Editing a nanobody against a Paragonimus fatty-acid binding protein

The target is a cytosolic fatty-acid binding protein domain-containing protein from Paragonimus.

Target sequence: MSKFVGKWSLVKSENYEKLLERLGTARTARRLSAATNQDITIAMPEPDRMSIISECSLGRLERTFTLGEEFEYEDTDGVRVLALIKLEEPHKLVETQHRANTDLLIIRELRKDRMIMTVDYGEVRCVREYERQ

Starting nanobody, numbered sequentially rather than by an antibody scheme: QVKLQQSGGGLVQPGGSLRLSCAASESFFRNSRMGWYRQAPGNQRELVATITSNGITKYADSVKGRFTISRDNAKNTVYLQMNNLEPGDTAVYYCNLDEGVFETYRLTYWGQGTQVTVSS

Structure prediction before any mutation:
């Protein structure tokens, strides 16, 4: 069972609003999201399949995928996002999203009781830290 | 709060046309889908048409070929051109906007609704 499996609570967030702005998120949603808590549930329903569930007072989103296998989804802009999520090390989960003109990179790393998520998109780096519940 | 202000609608004879408009109170350049739903008395709200911020459209089978959705991003407005209206199109029409907020959630906004009545 991957060490990522479990429930995680957001405890620190840097540059999230700047990331959302770079992604084109509307001003009201950016402000609400920057002030909102977030819980993440990571599960592995099968040995090579993972789900990542994000929950907050504003809503919920679930993604289920096969590790190491590219998958597509359609964002609300109608653009197909091609994503690849790999468990590169027992403590390092790397996600690449192919978007319009620039790839988006997400690195989730386990350090003690923290999961540190770094999102790189264009000139913006967002860091969010989660604590195991 | 984001507001969706609807206009248009009314009473029309079978075979007639109407154009609905819905303006958003702020700009949604990316990661947004606007659309129209309708609800007749005694029925659940149903999808009529959607359009993404980059122009990808979808239509319910019952309106395909008769209704056209369009979007003016400079005016933050979505339109529904309804042609060859039938009594079965009678309903309250609701404007809808869904916005994705990075891999965390979706926000959904609704307009106030406008009545469309098709009767002789």
């Amino acid at each position: 069972m991957s060490k990522f499996v479990g429930k995680w609570s957001l405890v620190k967030s840097e540059n999230y609003e700047k990331l959302l702005e770079r992604l084109g998120t509307a001003r009201t949603a950016r402000r609400l999201s920057a002030a909102t808590n977030q819980d993440i549930t990571i599960a592995m329903p099968e040995p090579d399949r993972m789900s990542i569930i994000s929950e907050c007072s504003l809503g919920r989103l679930e993604r289920t995928f096969t590790l190491g296998e590219e998958f597509e989804y359609e964002d609300t802009d109608g653009v197909r996002v091609l994503a690849l999520i790999k468990l590169e090390e027992p403590h390092k989960l790397v996600e690449t999203q192919h978007r319009a003109n620039t790839d988006l990179l997400i690195i989730r790393e386990l350090r003690k009781d923290r999961m540190i998520m770094t999102v790189d998109y264009g000139e913006v780096r967002c860091v969010r830290e989660y604590e195991r519940q | 709060q984001v507001k969706l202000q609807q206009s248009g609608g009314g009473l029309v004879q079978p075979g007639g046309s109407l154009r609905l408009s819905c303006a958003a109170s702020e700009s949604f350049f990316r990661n947004s889908r606007m659309g129209w739903y309708r609800q007749a008395p005694g029925n659940q709200r149903e999808l009529v048409a959607t359009i993404t911020s980059n122009g990808i459209t979808k239509y319910a089978d019952s309106v395909k070929g008769r209704f056209t959705i369009s979007r003016d991003n400079a005016k933050n407005t979505v339109y529904l051109q309804m042609n060859n209206l039938e009594p079965g199109d009678t309903a309250v029409y609701y404007c809808n906007l869904d916005e994705g907020v990075f891999e965390t959630y979706r926000l959904t906004y609704w307009g106030q609704g406008t009545q469309v009545t098709v009767s002789s």

Every structure and every effect on binding described here is a computed prediction, not a measurement.

Mutant 1. The binder with Phe28Leu and Phe102Thr is set against the reference, for now the starting design, and its predicted binding is far inferior. In the reference, Phe28 in CDR1 rests on target Ala26, while Phe102 in CDR3 sits among target Leu19, Leu23, Leu104, Ile106 and Val119. The mutant cannot be placed reliably. A small, polar threonine probably fills that hydrophobic pocket poorly, though the two edits are not separated.

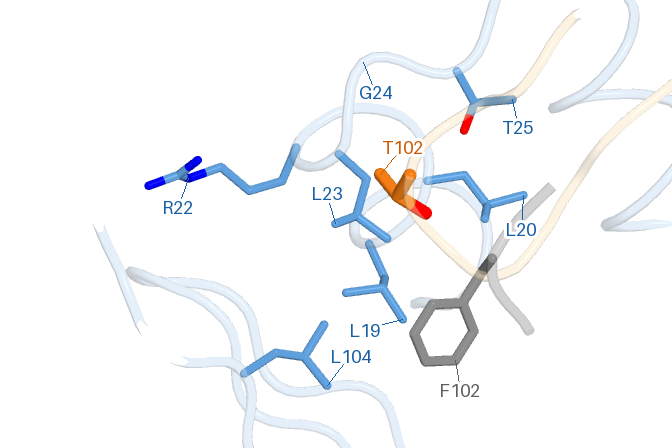
Phe102Thr laid onto the earlier design's pose, with the old side chain gray, the new one orange, and target residues including Leu19, Leu23 and Leu104 blue. In every panel, a dashed line is a polar contact in that particular model; the text counts only contacts that most of the models share.

Mutant 2. The predicted binding verdict on Phe29His with Thr52Arg: much worsened. Binder Phe29 has no steady contact, but Thr52 in CDR2 lies against target Asp77 and Gly78 and hydrogen-bonds to the Asp77 backbone. No dependable pose emerges. Arginine may be too bulky this close to the loop, despite the acid nearby.

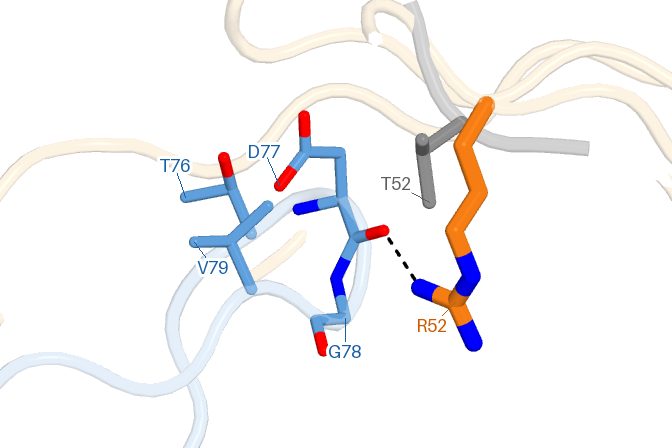
Thr52Arg beside target Thr76, Asp77, Gly78 and Val79.

Mutant 3. Ser53His, Tyr105Ile and Arg106Lys together seem to hurt predicted binding. Binder Ser53 hydrogen-bonds to target Asp77. In CDR3, Tyr105 hydrogen-bonds to target Ser33 and covers Cys56, Leu58 and Gly59, while Arg106 only grazes the target. The edits remove both hydrogen-bonding hydroxyls, but the new pose is too uncertain to show which loss matters.

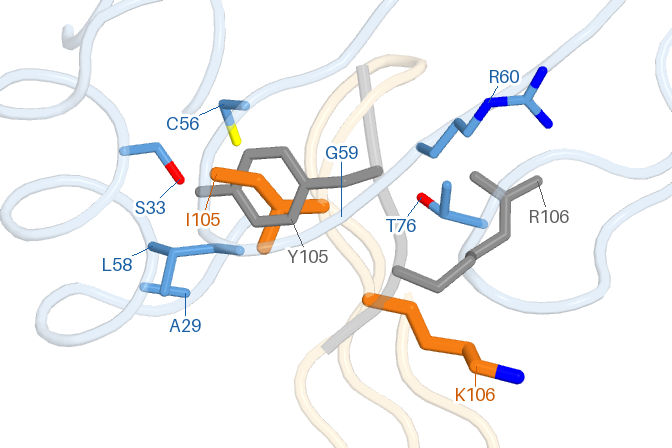
Tyr105Ile and Arg106Lys near target Ser33, Cys56, Leu58 and Thr76.

Mutant 4. With Thr104Gln, Tyr105Ile and Arg106Lys, modelled binding is about level with the reference, so the edits are not kept. Binder Gln104 retains threonine's hydrogen bond to target Tyr16 and its backbone bond to Ser54, and also reaches Ser33. Binder Ile105 holds target Leu58 and Gly59 but loses Ser33 and Cys56, and binder Lys106 settles on target Thr76. The contrast with mutant 3 suggests that Gln104 compensates here, that His53 is costly there, or both.

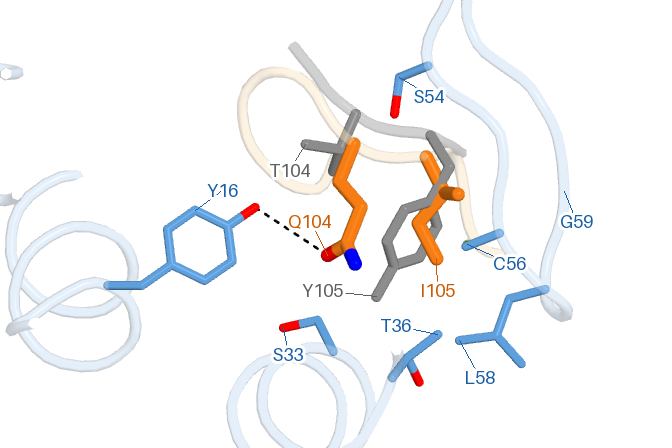
Tyr105Ile and Thr104Gln with target Tyr16, Ser33, Ser54 and Leu58.

Mutant 5. For Thr52Ala, Phe102Ile and Thr104Pro, the computed verdict is much weaker binding. There is no trustworthy pose to inspect, but each edit has a plausible cost. Alanine lacks the hydroxyl to bond with the target's Asp77 backbone, isoleucine replaces the flat ring in the hydrophobic pocket, and proline constrains CDR3 while offering no side-chain hydrogen bond to target Tyr16.

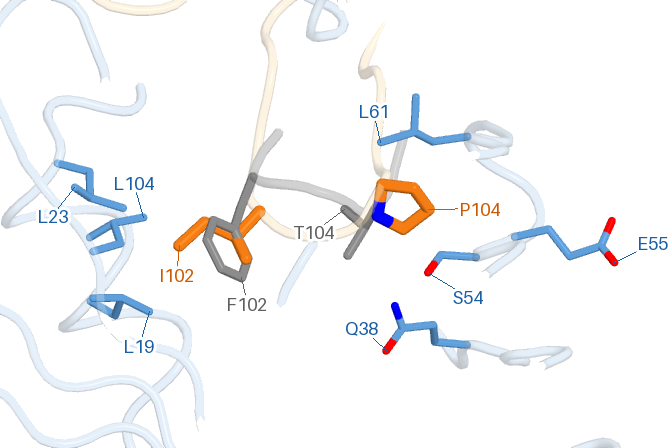
Phe102Ile and Thr104Pro near target Leu19, Leu23, Gln38 and Ser54.

Mutant 6. Glu99Asp with Arg106Lys appears to hurt modelled binding. Glu99 in CDR3 hydrogen-bonds to the backbone of target Ala26, whereas aspartate, one carbon shorter, makes no steady contact. Binder Lys106 again meets target Thr76, but binder Val2, Glu26 and Asn31 lose contacts with target Thr28 or Leu23. Lost reach is a reasonable inference, since Lys106 also occurs in the neutral mutant 4.

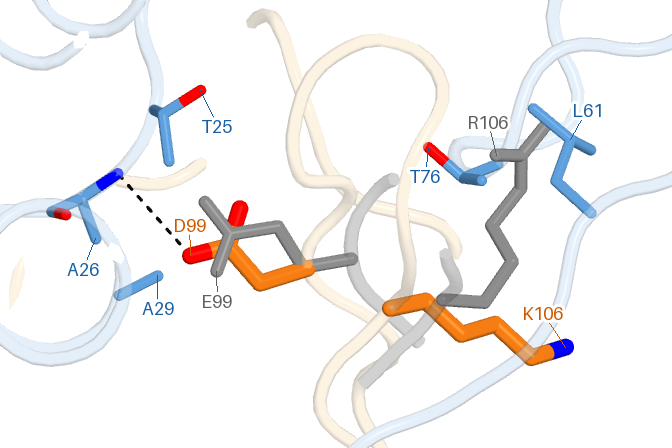
Arg106Lys and Glu99Asp with target Thr25, Ala26 and Thr76.

Mutant 7. Set against the reference, the Glu26His and Phe102Ile mutant is predicted to bind far less well. Glu26 in CDR1 hydrogen-bonds to target Thr28 and to the backbone of Arg27 and Thr28, at the start of a helix, where a carboxylate is generally well suited. Histidine may serve poorly there, and the pocket again loses its aromatic ring. The mutant's placement is unresolved.

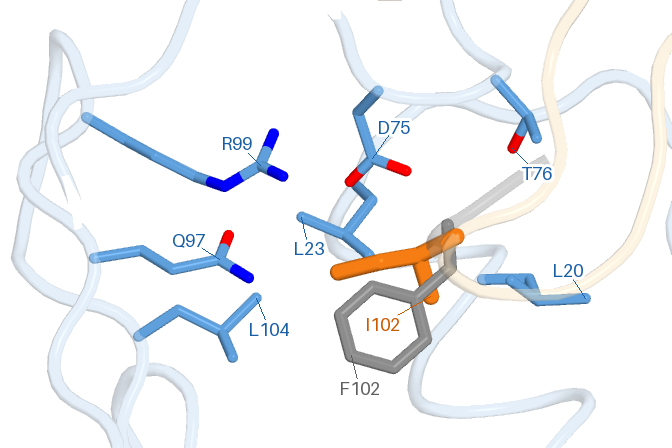
Phe102Ile among target Leu20, Leu23, Gln97 and Leu104.

Mutant 8. The verdict on Glu26Lys, Ser27Phe and Arg106Met: predicted binding is greatly worsened. Binder Ser27 only brushes target Ala26, as binder Arg106 does target Leu58 and Thr76. Suspicion therefore falls on the charge reversal at binder position 26, beside target Arg27, although no reliable complex is available to support this.

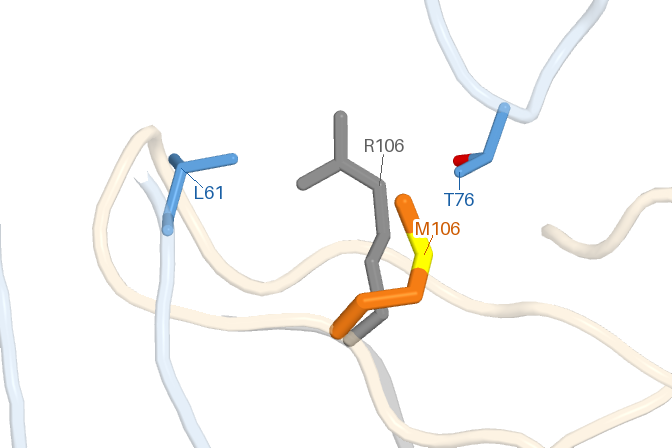
Arg106Met beside target Leu61 and Thr76.

Mutant 9. Glu99Lys with Tyr105Phe seems to hurt computed binding badly. Lysine reverses the charge of the residue that bonds to the target's Ala26 backbone. Phenylalanine keeps tyrosine's ring but lacks the hydroxyl for target Ser33. The prediction settles on no clear pose, and either edit could be responsible.

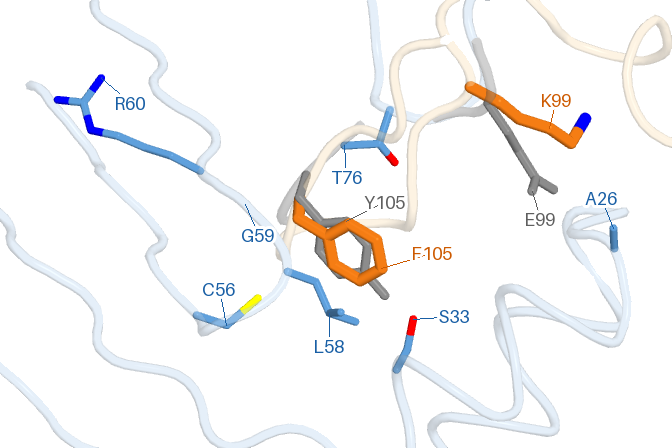
Tyr105Phe and Glu99Lys with target Ala26, Ser33, Cys56 and Leu58.

Mutant 10. The mutant carrying Arg30Phe, Thr52Ile and Gly100Pro falls far below the reference in predicted binding. In the reference, binder Arg30 lies on target Gly24, and the backbone of binder Gly100 hydrogen-bonds to target Thr76. Proline could distort that backbone, and isoleucine cannot repeat threonine's side-chain bond to target Asp77. The new contacts are too uncertain to read.

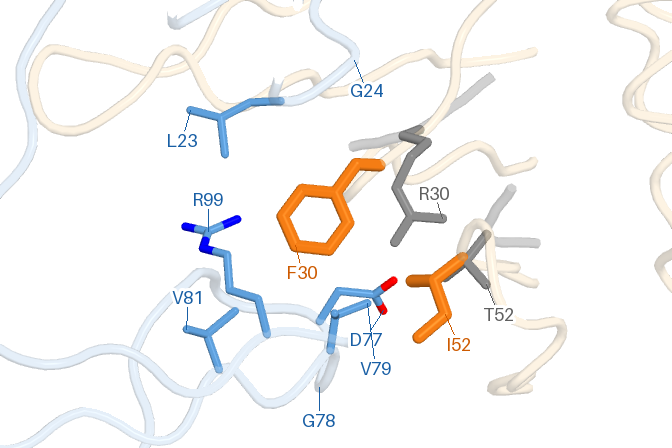
Arg30Phe and Thr52Ile near target Leu23, Gly24, Asp77 and Gly78.

Mutant 11. For Ser53Thr, Glu103Gln and Leu107Trp, the modelled verdict is sharply worsened binding. Glu103 in CDR3 forms salt bridges with target Arg63 and Arg99 and hydrogen bonds with Tyr73 and Gln97. Glutamine has a similar shape but no charge, a likely handicap between arginines. Tryptophan may also crowd target Ala29, where binder Leu107 rests. No convincing pose helps to tell these apart.

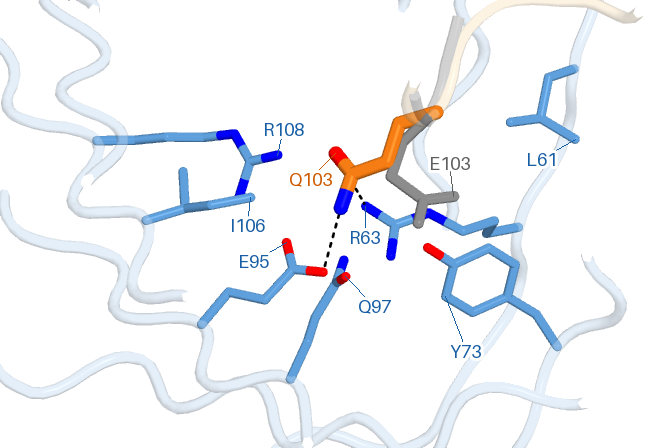
Glu103Gln among target Arg63, Tyr73, Gln97 and Arg108.

Mutant 12. Arg30Leu with Phe102Met appears to do large harm to predicted binding. The edits alter the residues facing target Gly24 and the hydrophobic pocket, and the binder no longer docks with confidence. Methionine is nonpolar but flexible, so hydrophobicity alone may not be enough for the pocket, though Leu30 could share the blame.

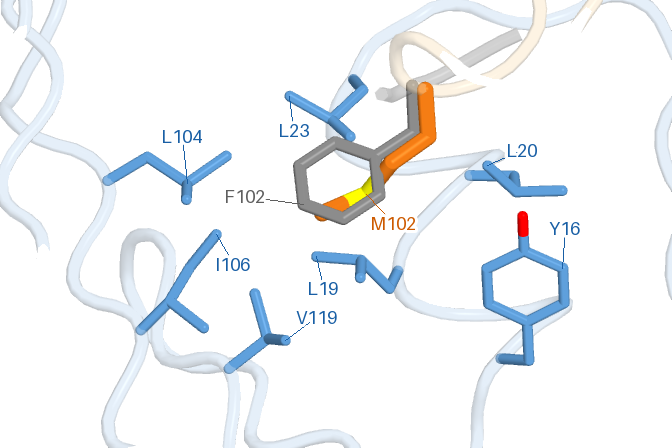
Phe102Met among target Leu19, Leu23, Leu104, Ile106 and Val119.

Mutant 13. With Glu99Leu, Glu103Pro and Tyr105Phe, expected binding is far inferior to the reference. These edits strip CDR3 of the polar groups that engage target Ala26, Arg63, Arg99 and Ser33. Their combined loss probably matters, but the modelled pose is too doubtful to show how.

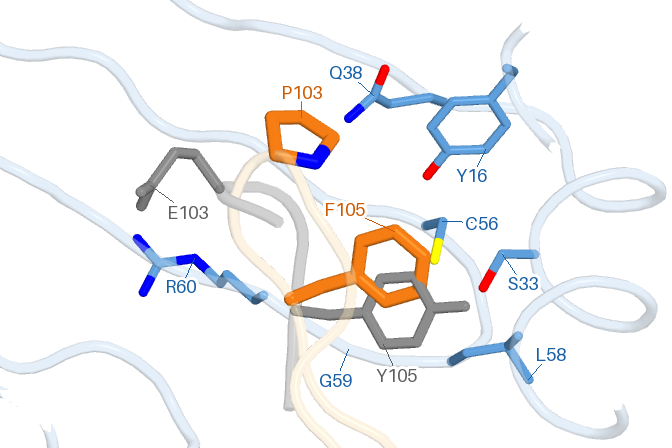
Tyr105Phe and Glu103Pro near target Tyr16, Ser33, Gln38 and Cys56.

Mutant 14. The predicted binding verdict on Phe29Gly, Thr104Gln and Arg106Lys: improved. Binder Gly29 lightly touches target Gly24, Thr25 and Ala26, and its neighbour Arg30 gains a backbone-to-backbone hydrogen bond with Gly24. Binder Gln104 keeps the bond to target Tyr16 and now also lies against it, while Lys106 stays peripheral. Binder Phe28 and Glu99 lose contacts with target Ala26. Glycine may let CDR1 fit the target loop more closely, but this mutant also differs from mutant 4 in keeping Tyr105, so the credit cannot be assigned. All three edits pass into the new reference.

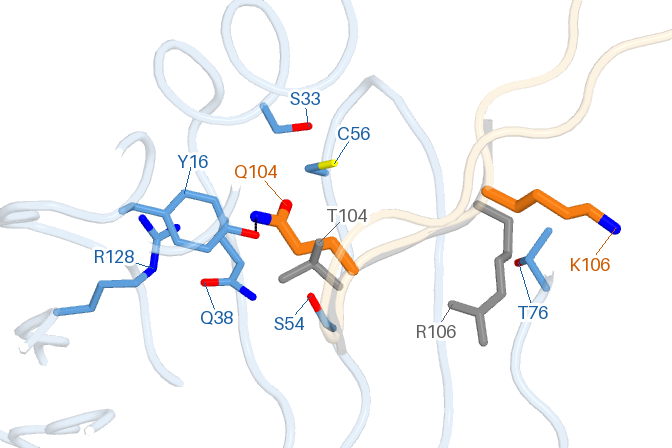
Thr104Gln and Arg106Lys with target Tyr16, Gln38, Ser54 and Thr76.

Mutant 15. Ser32Arg with Phe102Leu seems to hurt predicted binding relative to the new reference. Arg32 in CDR1 gains contact with target Ala26 and a backbone hydrogen bond to Asp77. Binder Leu102 still meets target Leu23 and Leu104 but no longer reaches Leu19, Ile106 or Val119. An underfilled pocket plausibly outweighs the gains.

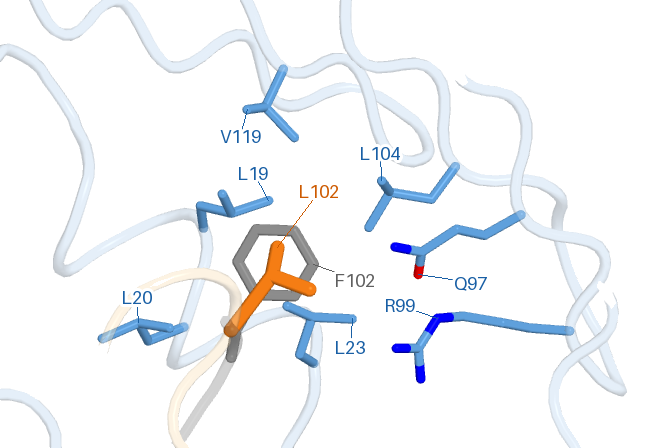
Phe102Leu among target Leu19, Leu23, Leu104 and Val119.

Mutant 16. Set against the reference, the Glu26Leu, Arg30Ser and Asn54Arg mutant has inferior modelled binding. Binder Leu26 still touches target Thr28 but gives up glutamate's hydrogen bonds to it. Binder Ser30 removes a positive charge near target Arg22, and Arg54 in CDR2 engages target Asp77 and Val79. Those two changes look helpful, which points tentatively to the lost Thr28 bonds as the cost.

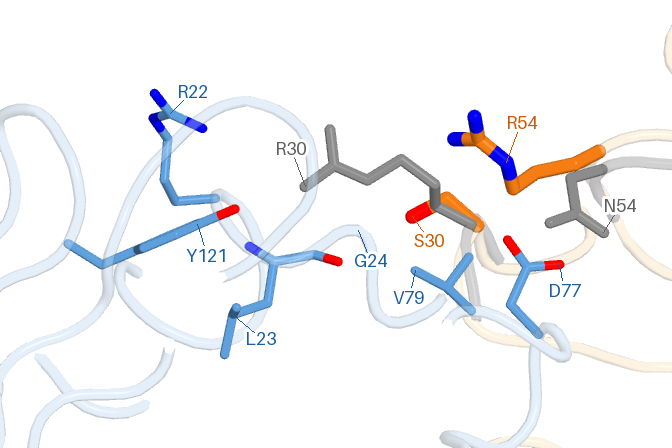
Arg30Ser and Asn54Arg near target Arg22, Gly24, Asp77 and Val79.

Mutant 17. For Gly29Leu, Arg30Tyr and Gln104Lys, the computed verdict is much worse binding. In CDR1, Leu29 has no steady contact, Tyr30 trades the hydrogen bonds to target Arg22 and Gly24 for contact with Ala26, and Glu26 loses its bonds to target Thr28. Binder Lys104 gains bonds to target Ser33, Thr36 and Ser54, but loses the one to Tyr16 and brings its charge close to Arg128. Repulsion and a loosened CDR1 may both contribute.

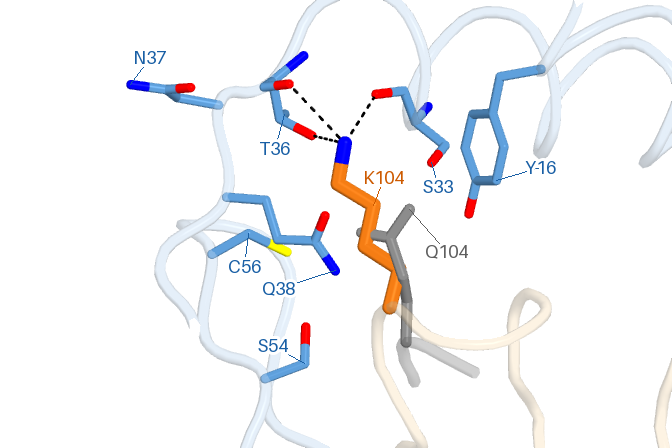
Gln104Lys with target Tyr16, Ser33, Thr36 and Gln38.

Mutant 18. Ser53His with Asp98Gln seems to help predicted binding, and both edits are kept. Their own contacts do not explain this: binder His53 loses serine's faint contact with target Asp77, and binder Gln98, like aspartate, only skims target Thr76. The effect may be indirect, since binder Glu99 and Val101 now rest on target Thr25, and Glu99 regains its bond to the Ala26 backbone. His53 also occurs in the poorer mutant 3, so it need not be helpful alone.

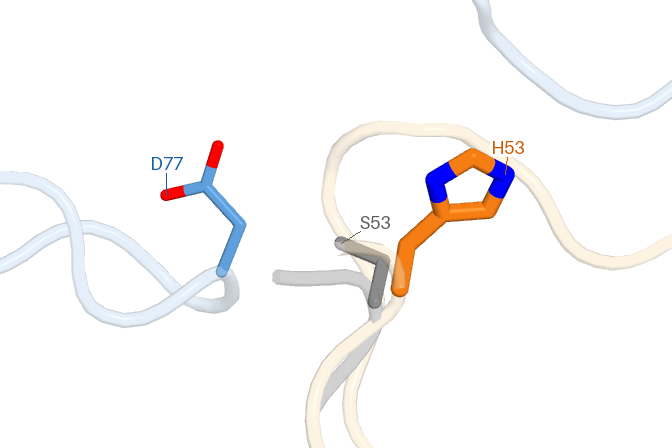
Ser53His beside target Asp77.

Mutant 18 is the best design overall and is predicted to bind far better than the start. It carries Phe29Gly, Ser53His, Asp98Gln, Thr104Gln and Arg106Lys.

Final sequence: QVKLQQSGGGLVQPGGSLRLSCAASESFGRNSRMGWYRQAPGNQRELVATITHNGITKYADSVKGRFTISRDNAKNTVYLQMNNLEPGDTAVYYCNLQEGVFEQYKLTYWGQGTQVTVSS

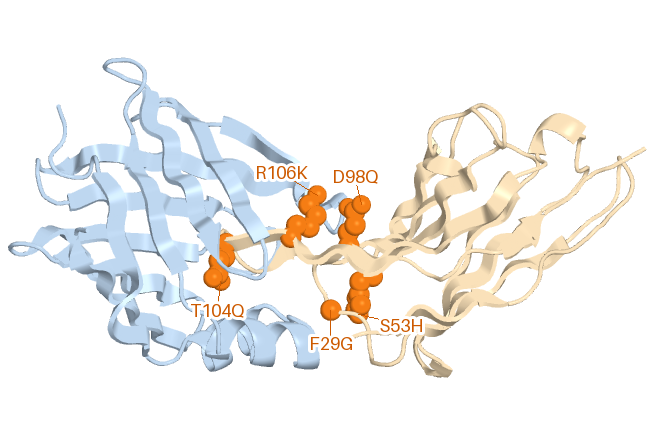
The whole final complex, with the target pale blue, the binder pale orange, and the side chains that differ from the start as orange spheres.

The predictions favor a binder anchored by CDR3. They favor phenylalanine at position 102 for the pocket formed by target Leu19, Leu23, Leu104, Ile106 and Val119, and glutamate at 103 for target Arg63 and Arg99. Binder position 104 suits a neutral hydrogen-bonding side chain such as glutamine, facing target Tyr16. Tyrosine at 105 supplies a hydroxyl for target Ser33 and a ring for Cys56, Leu58 and Gly59, although isoleucine is tolerated in one combination.

Around this core, the favored binder keeps Glu26 for target Thr28 and Glu99 for the target's Ala26 backbone. Its Gly29 and Arg30 lie by target Gly24, while its Asn31, Arg33 and Thr52 hold the target's stretch from Glu74 to Asp77. Binder positions 29, 53, 98 and 106, at most lightly engaged in the final design, leave room for change.

The predictions argue against nonaromatic replacements for binder Phe102, loss of the glutamates at 26, 99 or 103, replacement of Thr52, a positive charge at 104, and proline in CDR3. Each of these appears only alongside other edits, so they are trends rather than isolated effects.